# A nanobody against the loops of a PTS IIB subunit

A polar protein surface is hard to grip. Its charges, amides and exposed backbone already have water as a partner, so a binder must replace the hydrogen bonds it displaces while finding enough nonpolar surface to bury. The site here is largely of that kind: a patch of loops and neighbouring helices on the IIB subunit of a PTS sugar transporter from Aerococcus christensenii. All structures and binding effects below are computed, and none has been measured in a laboratory.

Target sequence, possibly a single domain of the protein: MIHIILACAAGMSTSMLVTQMQKAAKTQEEEVSIRAISTSEIDHVVATEKVDLILLGPQVKYQEKTIKERVQSQGVPVAVIAMSDYGRMDGKAVLKAALQMIKG

Starting nanobody: QVQLQESGGGLVQAGGSLRLSCAASGITISDDVLAWYRQTPGKQRERIAIIRSYGFTYYVDSVKGRFTISRDDAKNTMYLQMNSLIPEDTAVYYCNLISFPFGSATDFWGRGTQVTVSS

Here is the predicted structure of the unmutated complex.
């Protein structure tokens, strides 16, 4: 099972995008675990759980370099969700991009 | 019983190359996080390279472009190709496997292999 984590700023919710990604995964019969956390939780989650990919909300893109330096050194790739996909809540597009990064 | 066995270390002149191998037994490496660490006397062990089964790799800046981590899951073995070696690369090199059998990380370590780079 592939474990995808969406991370956004504290107090912001990506629950709608997670729901759309989960719907797309079910339709495509993909075995994925998708959930959202705050960017402040990333270090703890990566240290204690299996994570295959972290997707950053576009609102925290300014932290991308710093987060990558901390997290990819633990074996977890990090990418930023495209603003257009985030704005449209395009769970299918986000999931497709995520799976291409993991599956190749 | 899980065992990791490093090989391929030794003495090499600066500018030379070595290839390290890490053979795993008692565990299948197919879904695990594999890494190489190194340690010089008086310093903490440092993670220098990571590889995932789906091809993601990470390298620390000091080895990037010179070292290549790879894996052969059919042989249950990981490799570190070390090119353009410099005396600062002198260290004991350890292979590391992180497994998540119950959602929690469990580390396994090799015994280490010495790499010595002469000037």
């Amino acid at each position: 099972m592939i474990h995808i984590i969406l991370a956004c700023a504290a107090g912001m919710s990506t629950s709608m995008l997670v729901t759309q990604m989960q719907k797309a995964a079910k339709t495509q019969e993909e075995e994925v675990s998708i959930r959202a956390i705050s960017t402040s939780e990333i270090d703890h989650v990566v240290a204690t759980e299996k994570v295959d990919l972290i997707l950053l909300g576009p609102q925290v893109k300014y932290q991308e370099k710093t987060i990558k330096e901390r997290v990819q050194s633990q074996g977890v790739p990090v990418a930023v969700i495209a603003m257009s996909d985030y704005g449209r809540m395009d769970g299918k597009a986000v999931l497709k991009a995520a799976l291409q990064m993991i599956k190749g | 019983q899980v065992q990791l066995q490093e090989s391929g270390g030794g003495l090499v002149q600066a500018g030379g190359s070595l290839r390290l191998s890490c053979a795993a037994s008692g565990i299948t490496i197919s879904d695990d996080v594999l890494a190489w660490y190194r340690q010089t006397p008086g310093k903490q062990r440092e993670r220098i390279a990571i590889i995932r089964s789906y091809g993601f790799t990470y390298y620390v800046d000091s080895v990037k472009g010179r070292f290549t981590i790879s894996r052969d899951d059919a042989k249950n073995t990981m490799y570190l190709q070390m090119n353009s070696l410099i005396p600062e690369d002198t260290a004991v090199y350890y292979c590391n496997l992180i497994s998540f059998p119950f959602g929690s990380a469990t580390d396994f370590w090799g015994r280490g292999t010495q790499v010595t780079v002469s000037s």

Residues are numbered sequentially along each chain, not by an antibody scheme. Every mutation is in the nanobody, and each mutant is built on and compared with the baseline, the best design up to that point.

## The surface around target Pro77

The first mutation is p.Tyr54Phe. Binder Tyr54, in CDR2, hydrogen-bonds to the backbone of target Asp52 and rests against target Pro77 and Ile102. Predicted affinity falls. The mutant cannot be placed reliably on the target, so its contacts are unknown. Only the hydroxyl has been removed, which suggests that this group helps seat the loop.

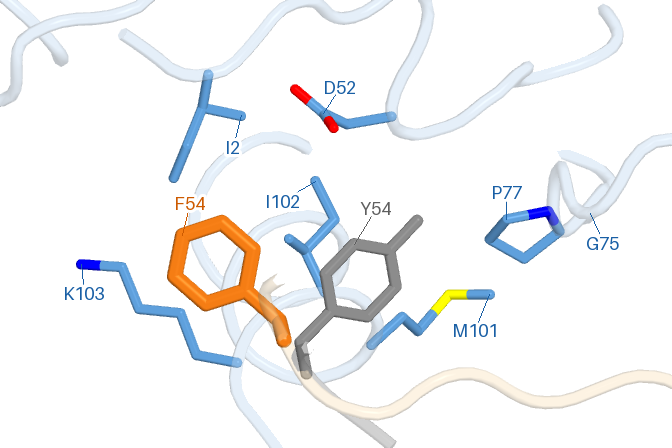
The p.Tyr54Phe site near target Asp52, Pro77 and Ile102, with the old side chain gray, the new one orange and target residues blue. These views use one predicted model apiece and draw its polar contacts as dashes; the description keeps to bonds found in a majority of the models.

Binder Phe56 lies across target Gln72, Gly75, Val76 and Pro77, and p.Phe56Leu replaces its ring with a branched chain. This is predicted to be damaging, and the binding mode becomes uncertain. Leucine is still hydrophobic, but probably covers this stretch less well than a flat ring.

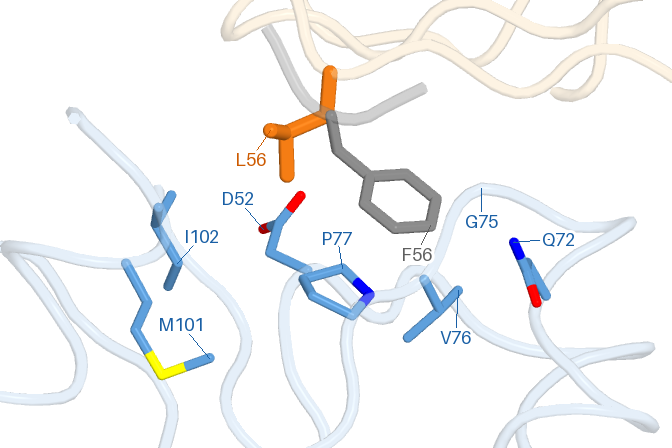
The p.Phe56Leu site beside target Gln72, Gly75, Val76 and Pro77.

Next, p.Tyr54Lys is paired with p.Ser104Pro. The first removes the ring next to target Pro77, and the second alters a CDR3 residue that only grazes target Thr48. The pair comes out behind in the prediction, with no dependable placement. A charge beside nonpolar residues or a stiffened CDR3 could be responsible, and this mutant cannot separate them.

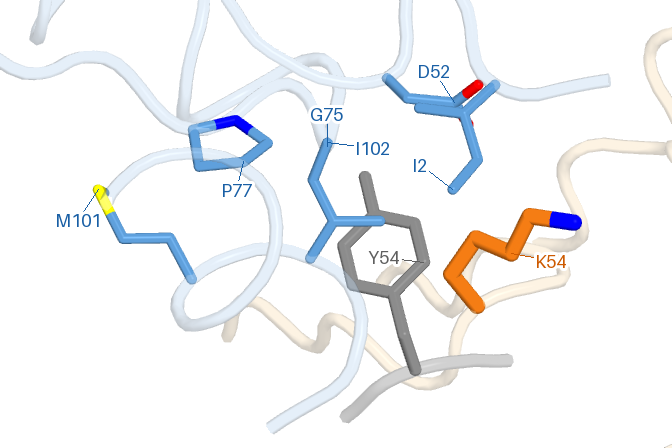
The p.Tyr54Lys site near target Asp52, Pro77 and Ile102.

With p.Tyr54Leu, an aliphatic side chain takes over from the tyrosine between target Asp52, Pro77 and Ile102. The change is expected to hurt. No clear complex emerges, and hydrophobicity alone seems insufficient here.

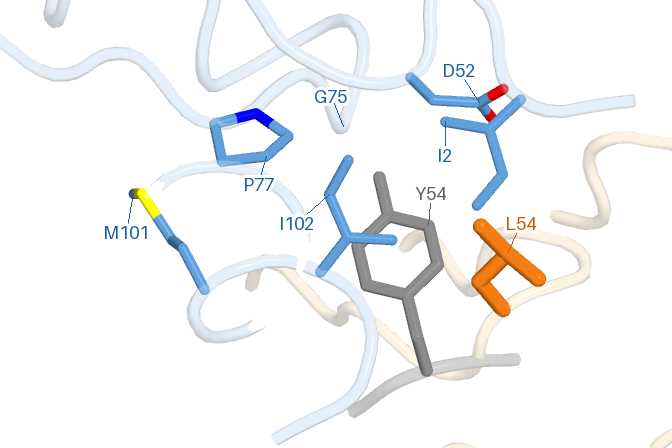
The p.Tyr54Leu site with target Ile2, Asp52, Pro77 and Ile102.

The isomeric mutation p.Tyr54Ile places the branch closer to the backbone at the same spot. It is predicted to be harmful, again leaving the orientation unresolved. Like leucine, isoleucine has neither the reach of tyrosine nor its hydroxyl, which may explain both results.

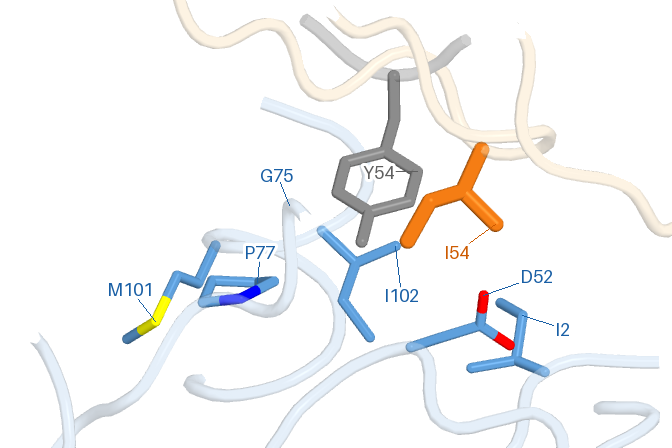
The p.Tyr54Ile site facing target Asp52, Pro77 and Ile102.

Another double mutant combines p.Tyr54Arg, at the contact with target Asp52, and p.Gly103Thr, where CDR3 brushes target Thr48, Glu49 and Lys50. Predicted affinity falls, and the modelled complex is too uncertain to read. Losing the ring may matter, as may losing glycine's backbone freedom.

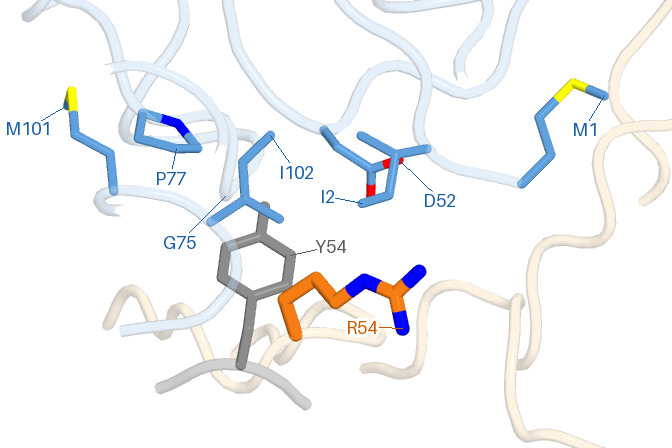
The p.Tyr54Arg site near target Met1, Asp52, Pro77 and Ile102.

## Around target Thr48 and Asp52

The mutation p.Ser104Asn enlarges the polar CDR3 residue that skims target Thr48. It is predicted to be tolerated, with essentially no change, and the baseline keeps its serine. Asparagine makes the same glancing contact, so the position probably lies at the margin of the interface.

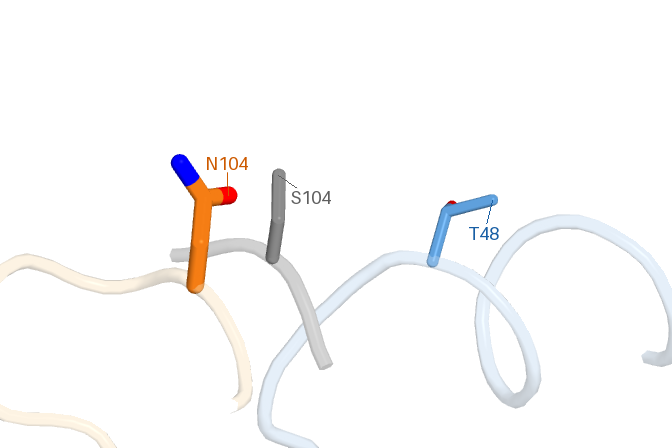
The p.Ser104Asn site beside target Thr48.

Binder Arg52 forms a salt bridge with target Asp52 and hydrogen-bonds to the backbone of target Val51 and Gly75. Exchanging it through p.Arg52Tyr is expected to hurt. The mutant has no well-defined position on the target. A rigid, bulky ring may fit poorly where a flexible side chain lay, while giving up the charge pairing.

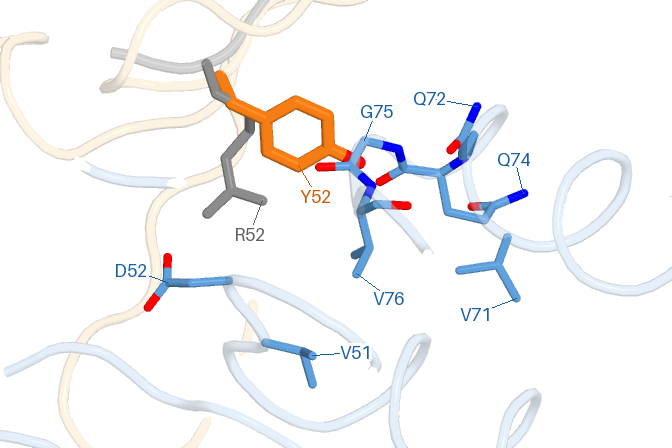
The p.Arg52Tyr mutant overlaid on the baseline pose, near target Val51, Asp52 and Gly75.

Now p.Tyr54Arg appears alone, replacing the contacts with target Asp52, Pro77 and Ile102 while binder Gly103 stays intact. It comes out behind in the prediction, without a trustworthy binding mode. The arginine is thus enough to cause a loss, and a nearby target carboxylate apparently does not make up for the missing tyrosine.

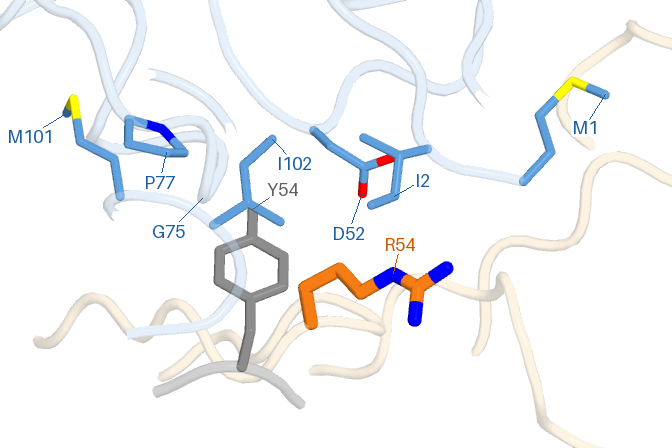
The single p.Tyr54Arg mutation with target Ile2, Asp52, Pro77 and Ile102.

## Along the target loop from Gln72 to Pro77

Binder Tyr58 leans on target Gln72 and Ser73, and p.Tyr58His gives it a smaller, more polar ring. The swap is predicted to be damaging. Its contacts cannot be assigned with confidence, but histidine plausibly covers too little of the loop.

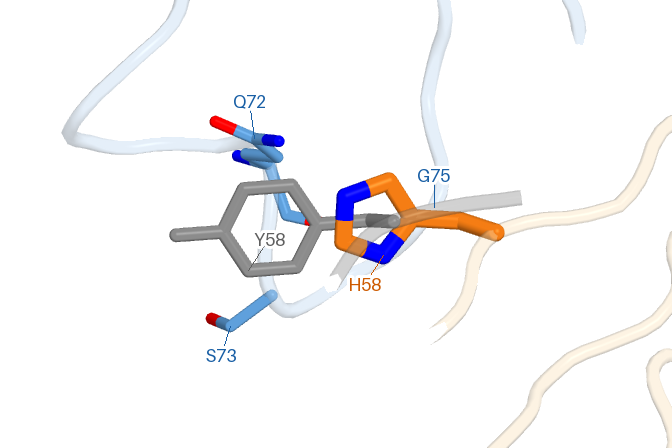
The p.Tyr58His site near target Gln72, Ser73 and Gly75.

The mutation p.Phe56Tyr adds a hydroxyl to the ring spanning target Gln72, Gly75, Val76 and Pro77. Predicted affinity falls, and the nanobody's placement is doubtful. The hydroxyl may be crowded or lack a partner. Taken with the leucine result, this suggests a spot suited to a plain aromatic ring.

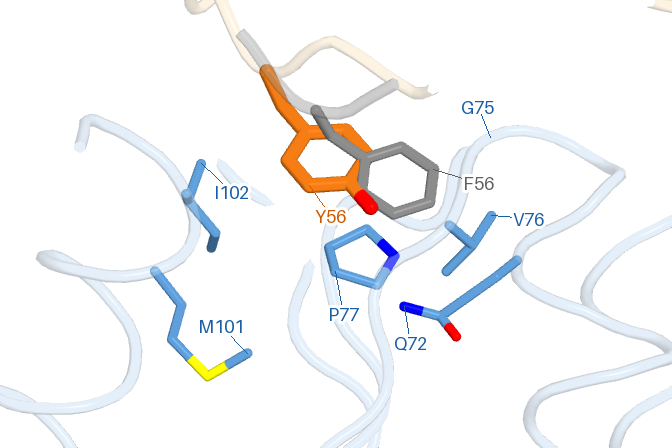
The p.Phe56Tyr site against target Gln72, Gly75, Val76 and Pro77.

In p.Tyr58Trp, an indole replaces the phenol lying on target Gln72 and Ser73. This is predicted to be advantageous, and the mutant becomes the baseline. Binder Trp58 touches the same residues, so the gain probably comes from covering them more fully with a broader ring.

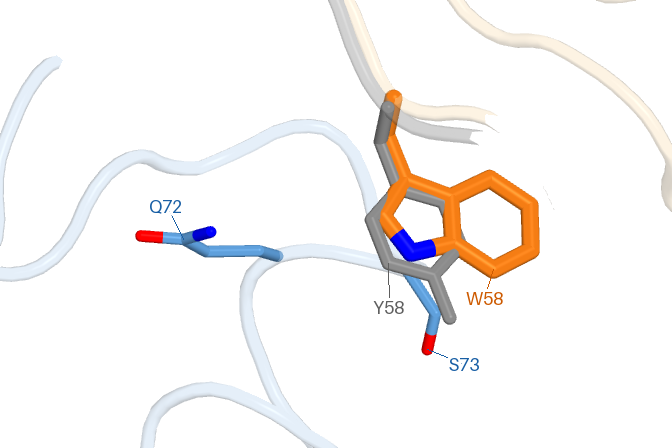
The p.Tyr58Trp site beside target Gln72 and Ser73.

Binder Ile50 makes nonpolar contact with target Ser73, Gln74 and Gly75, and p.Ile50Thr introduces a hydroxyl while keeping the branch. Predicted affinity rises, so this mutation joins Trp58 in the baseline. Thr50 hydrogen-bonds to the backbone of target Ser73 and still touches Gly75, although binder framework residue Arg47 loses its hydrogen bond to target Gln74. Satisfying exposed backbone with a compact side chain seems to outweigh that loss.

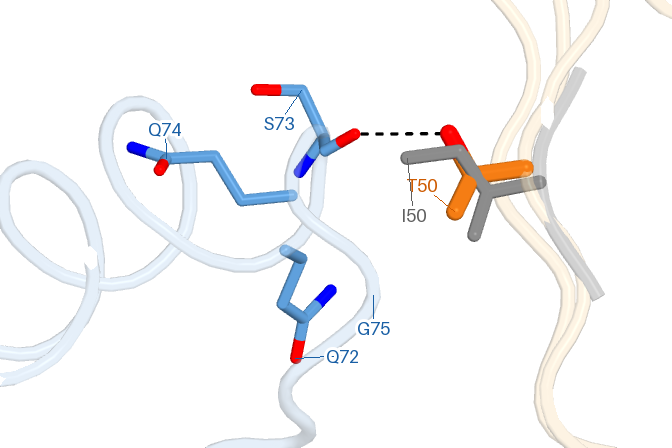
The p.Ile50Thr site along target Ser73, Gln74 and Gly75.

## The target surface from Thr48 to Asp52

In CDR3, binder Ala105 shares a backbone-to-backbone hydrogen bond with target Thr48, and p.Ala105Gly removes its methyl group. Predicted affinity falls sharply. Gly105 keeps no lasting contact with the target. Glycine has the backbone atoms needed for the bond, so the likely cause is a loop too flexible to hold its position.

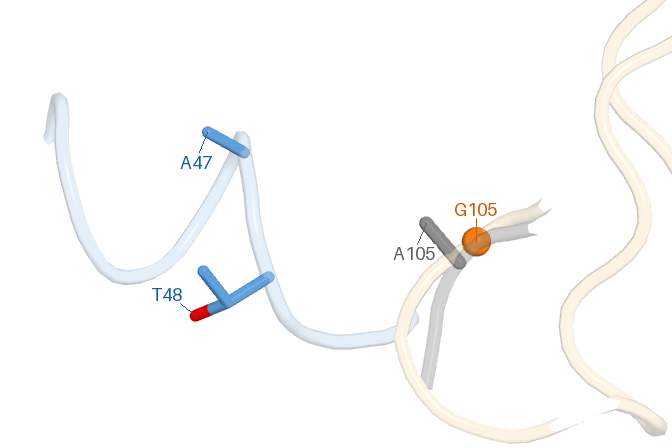
The p.Ala105Gly site near target Ala47 and Thr48.

The mutation p.Arg52Asp reverses the charge of the binder residue that pairs with target Asp52 and bonds to the backbone of target Val51 and Gly75. It is predicted to be severely harmful, and no credible complex is obtained. The new carboxylate would face the target's own and could not donate arginine's hydrogen bonds, so repulsion is a reasonable explanation.

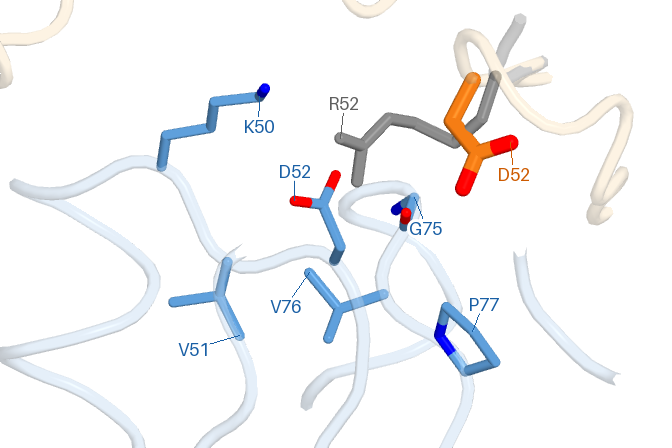
The p.Arg52Asp mutant overlaid on the baseline pose, near target Val51, Asp52 and Gly75.

The next mutant carries p.Arg52Ala and p.Ala105Arg, changing both the salt-bridge partner of target Asp52 and the residue bonded to target Thr48. It comes out ahead in the prediction, and both mutations enter the baseline.

Binder Ala52 keeps only the contact with target Gly75, while binder Arg105 hydrogen-bonds to target Gln74 in place of the Thr48 bond. Binder Thr50 gains close contact with target Ser73 and Gln74, and binder Asp31 loses its salt bridge to target Lys50. The nanobody may be settling more snugly against the loop around Gln74, but neither mutation can be credited alone. In this combination the salt bridge to target Asp52 is dispensable, which suggests that tyrosine and aspartate at binder position 52 suffer partly from their own bulk or charge.

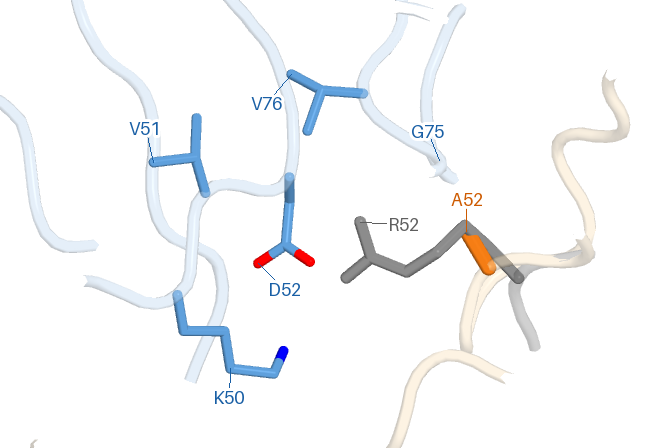
The p.Arg52Ala site near target Val51, Asp52 and Gly75.

## Facing target Ser73

With p.Trp58Val, a small branched side chain replaces the indole over target Gln72 and Ser73. The mutant comes out far behind in the prediction. Val58 still reaches both residues, but binder Thr50 loses contact with target Gln74. Together with the histidine and tryptophan results, this implies that the area covered matters more than which residues are touched.

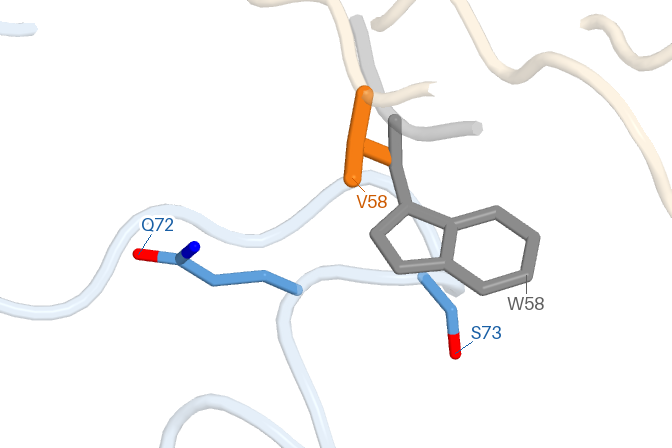
The p.Trp58Val site beside target Gln72 and Ser73.

Binder Thr50 bonds to the backbone of target Ser73 and nestles against Ser73 and Gln74, and p.Thr50Asn substitutes an amide. This is expected to hurt a great deal. Asn50 retains the backbone hydrogen bond but loses the close fit. Binder Arg47 also gives up a hydrogen bond to target Ser73, and binder Ala52 no longer touches target Gly75. Threonine's advantage probably lies in combining a hydroxyl with a compact, branched shape.

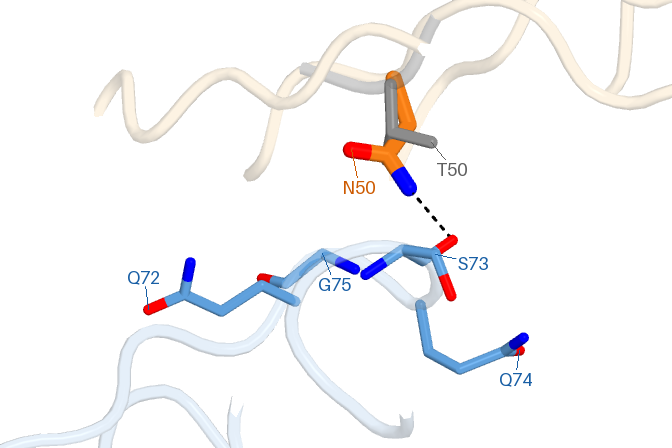
The p.Thr50Asn site along target Ser73, Gln74 and Gly75.

## The whole interface

The best design carries p.Ile50Thr, p.Arg52Ala, p.Tyr58Trp and p.Ala105Arg. It comes out far ahead of the starting nanobody in the prediction, and its interface is modelled with confidence.

Final nanobody: QVQLQESGGGLVQAGGSLRLSCAASGITISDDVLAWYRQTPGKQRERIATIASYGFTWYVDSVKGRFTISRDDAKNTMYLQMNSLIPEDTAVYYCNLISFPFGSRTDFWGRGTQVTVSS

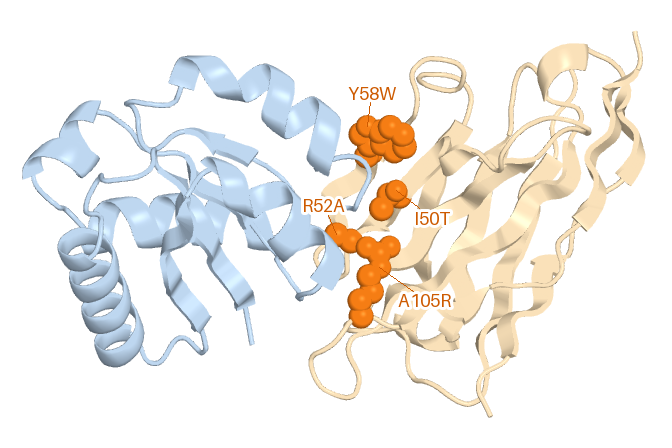
The final complex, with the target pale blue, the binder pale orange and the side chains that differ from the start shown as orange spheres.

The predictions favor a binder that covers the target loop from Gln72 to Pro77 with aromatic rings and meets its polar groups with well-fitted hydrogen bonds. Binder position 58 does best with a broad indole over target Gln72 and Ser73, and position 56 with phenylalanine across Gly75, Val76 and Pro77. Position 54 prefers tyrosine to every replacement tried. In the final model it rests against target Ile2, Asp52 and Ile102 without its original hydrogen bond, so that bond may not be the whole reason.

For the polar contacts, the predictions favor threonine at binder position 50, bonded to the backbone of target Ser73, and a small alanine at 52 combined with an arginine at 105 that reaches target Gln74. Binder Arg47 also bonds to target Ser73, and binder Phe100 lies against target Glu49 and Lys50, though neither position is varied here.

The predictions argue against smaller side chains at binder positions 54, 56 and 58, a positive charge at 54, a hydroxyl at 56, asparagine at 50, tyrosine or aspartate at 52, and glycine at 105. Across this site, a close fit to the loop appears to count for more than keeping the starting salt bridges.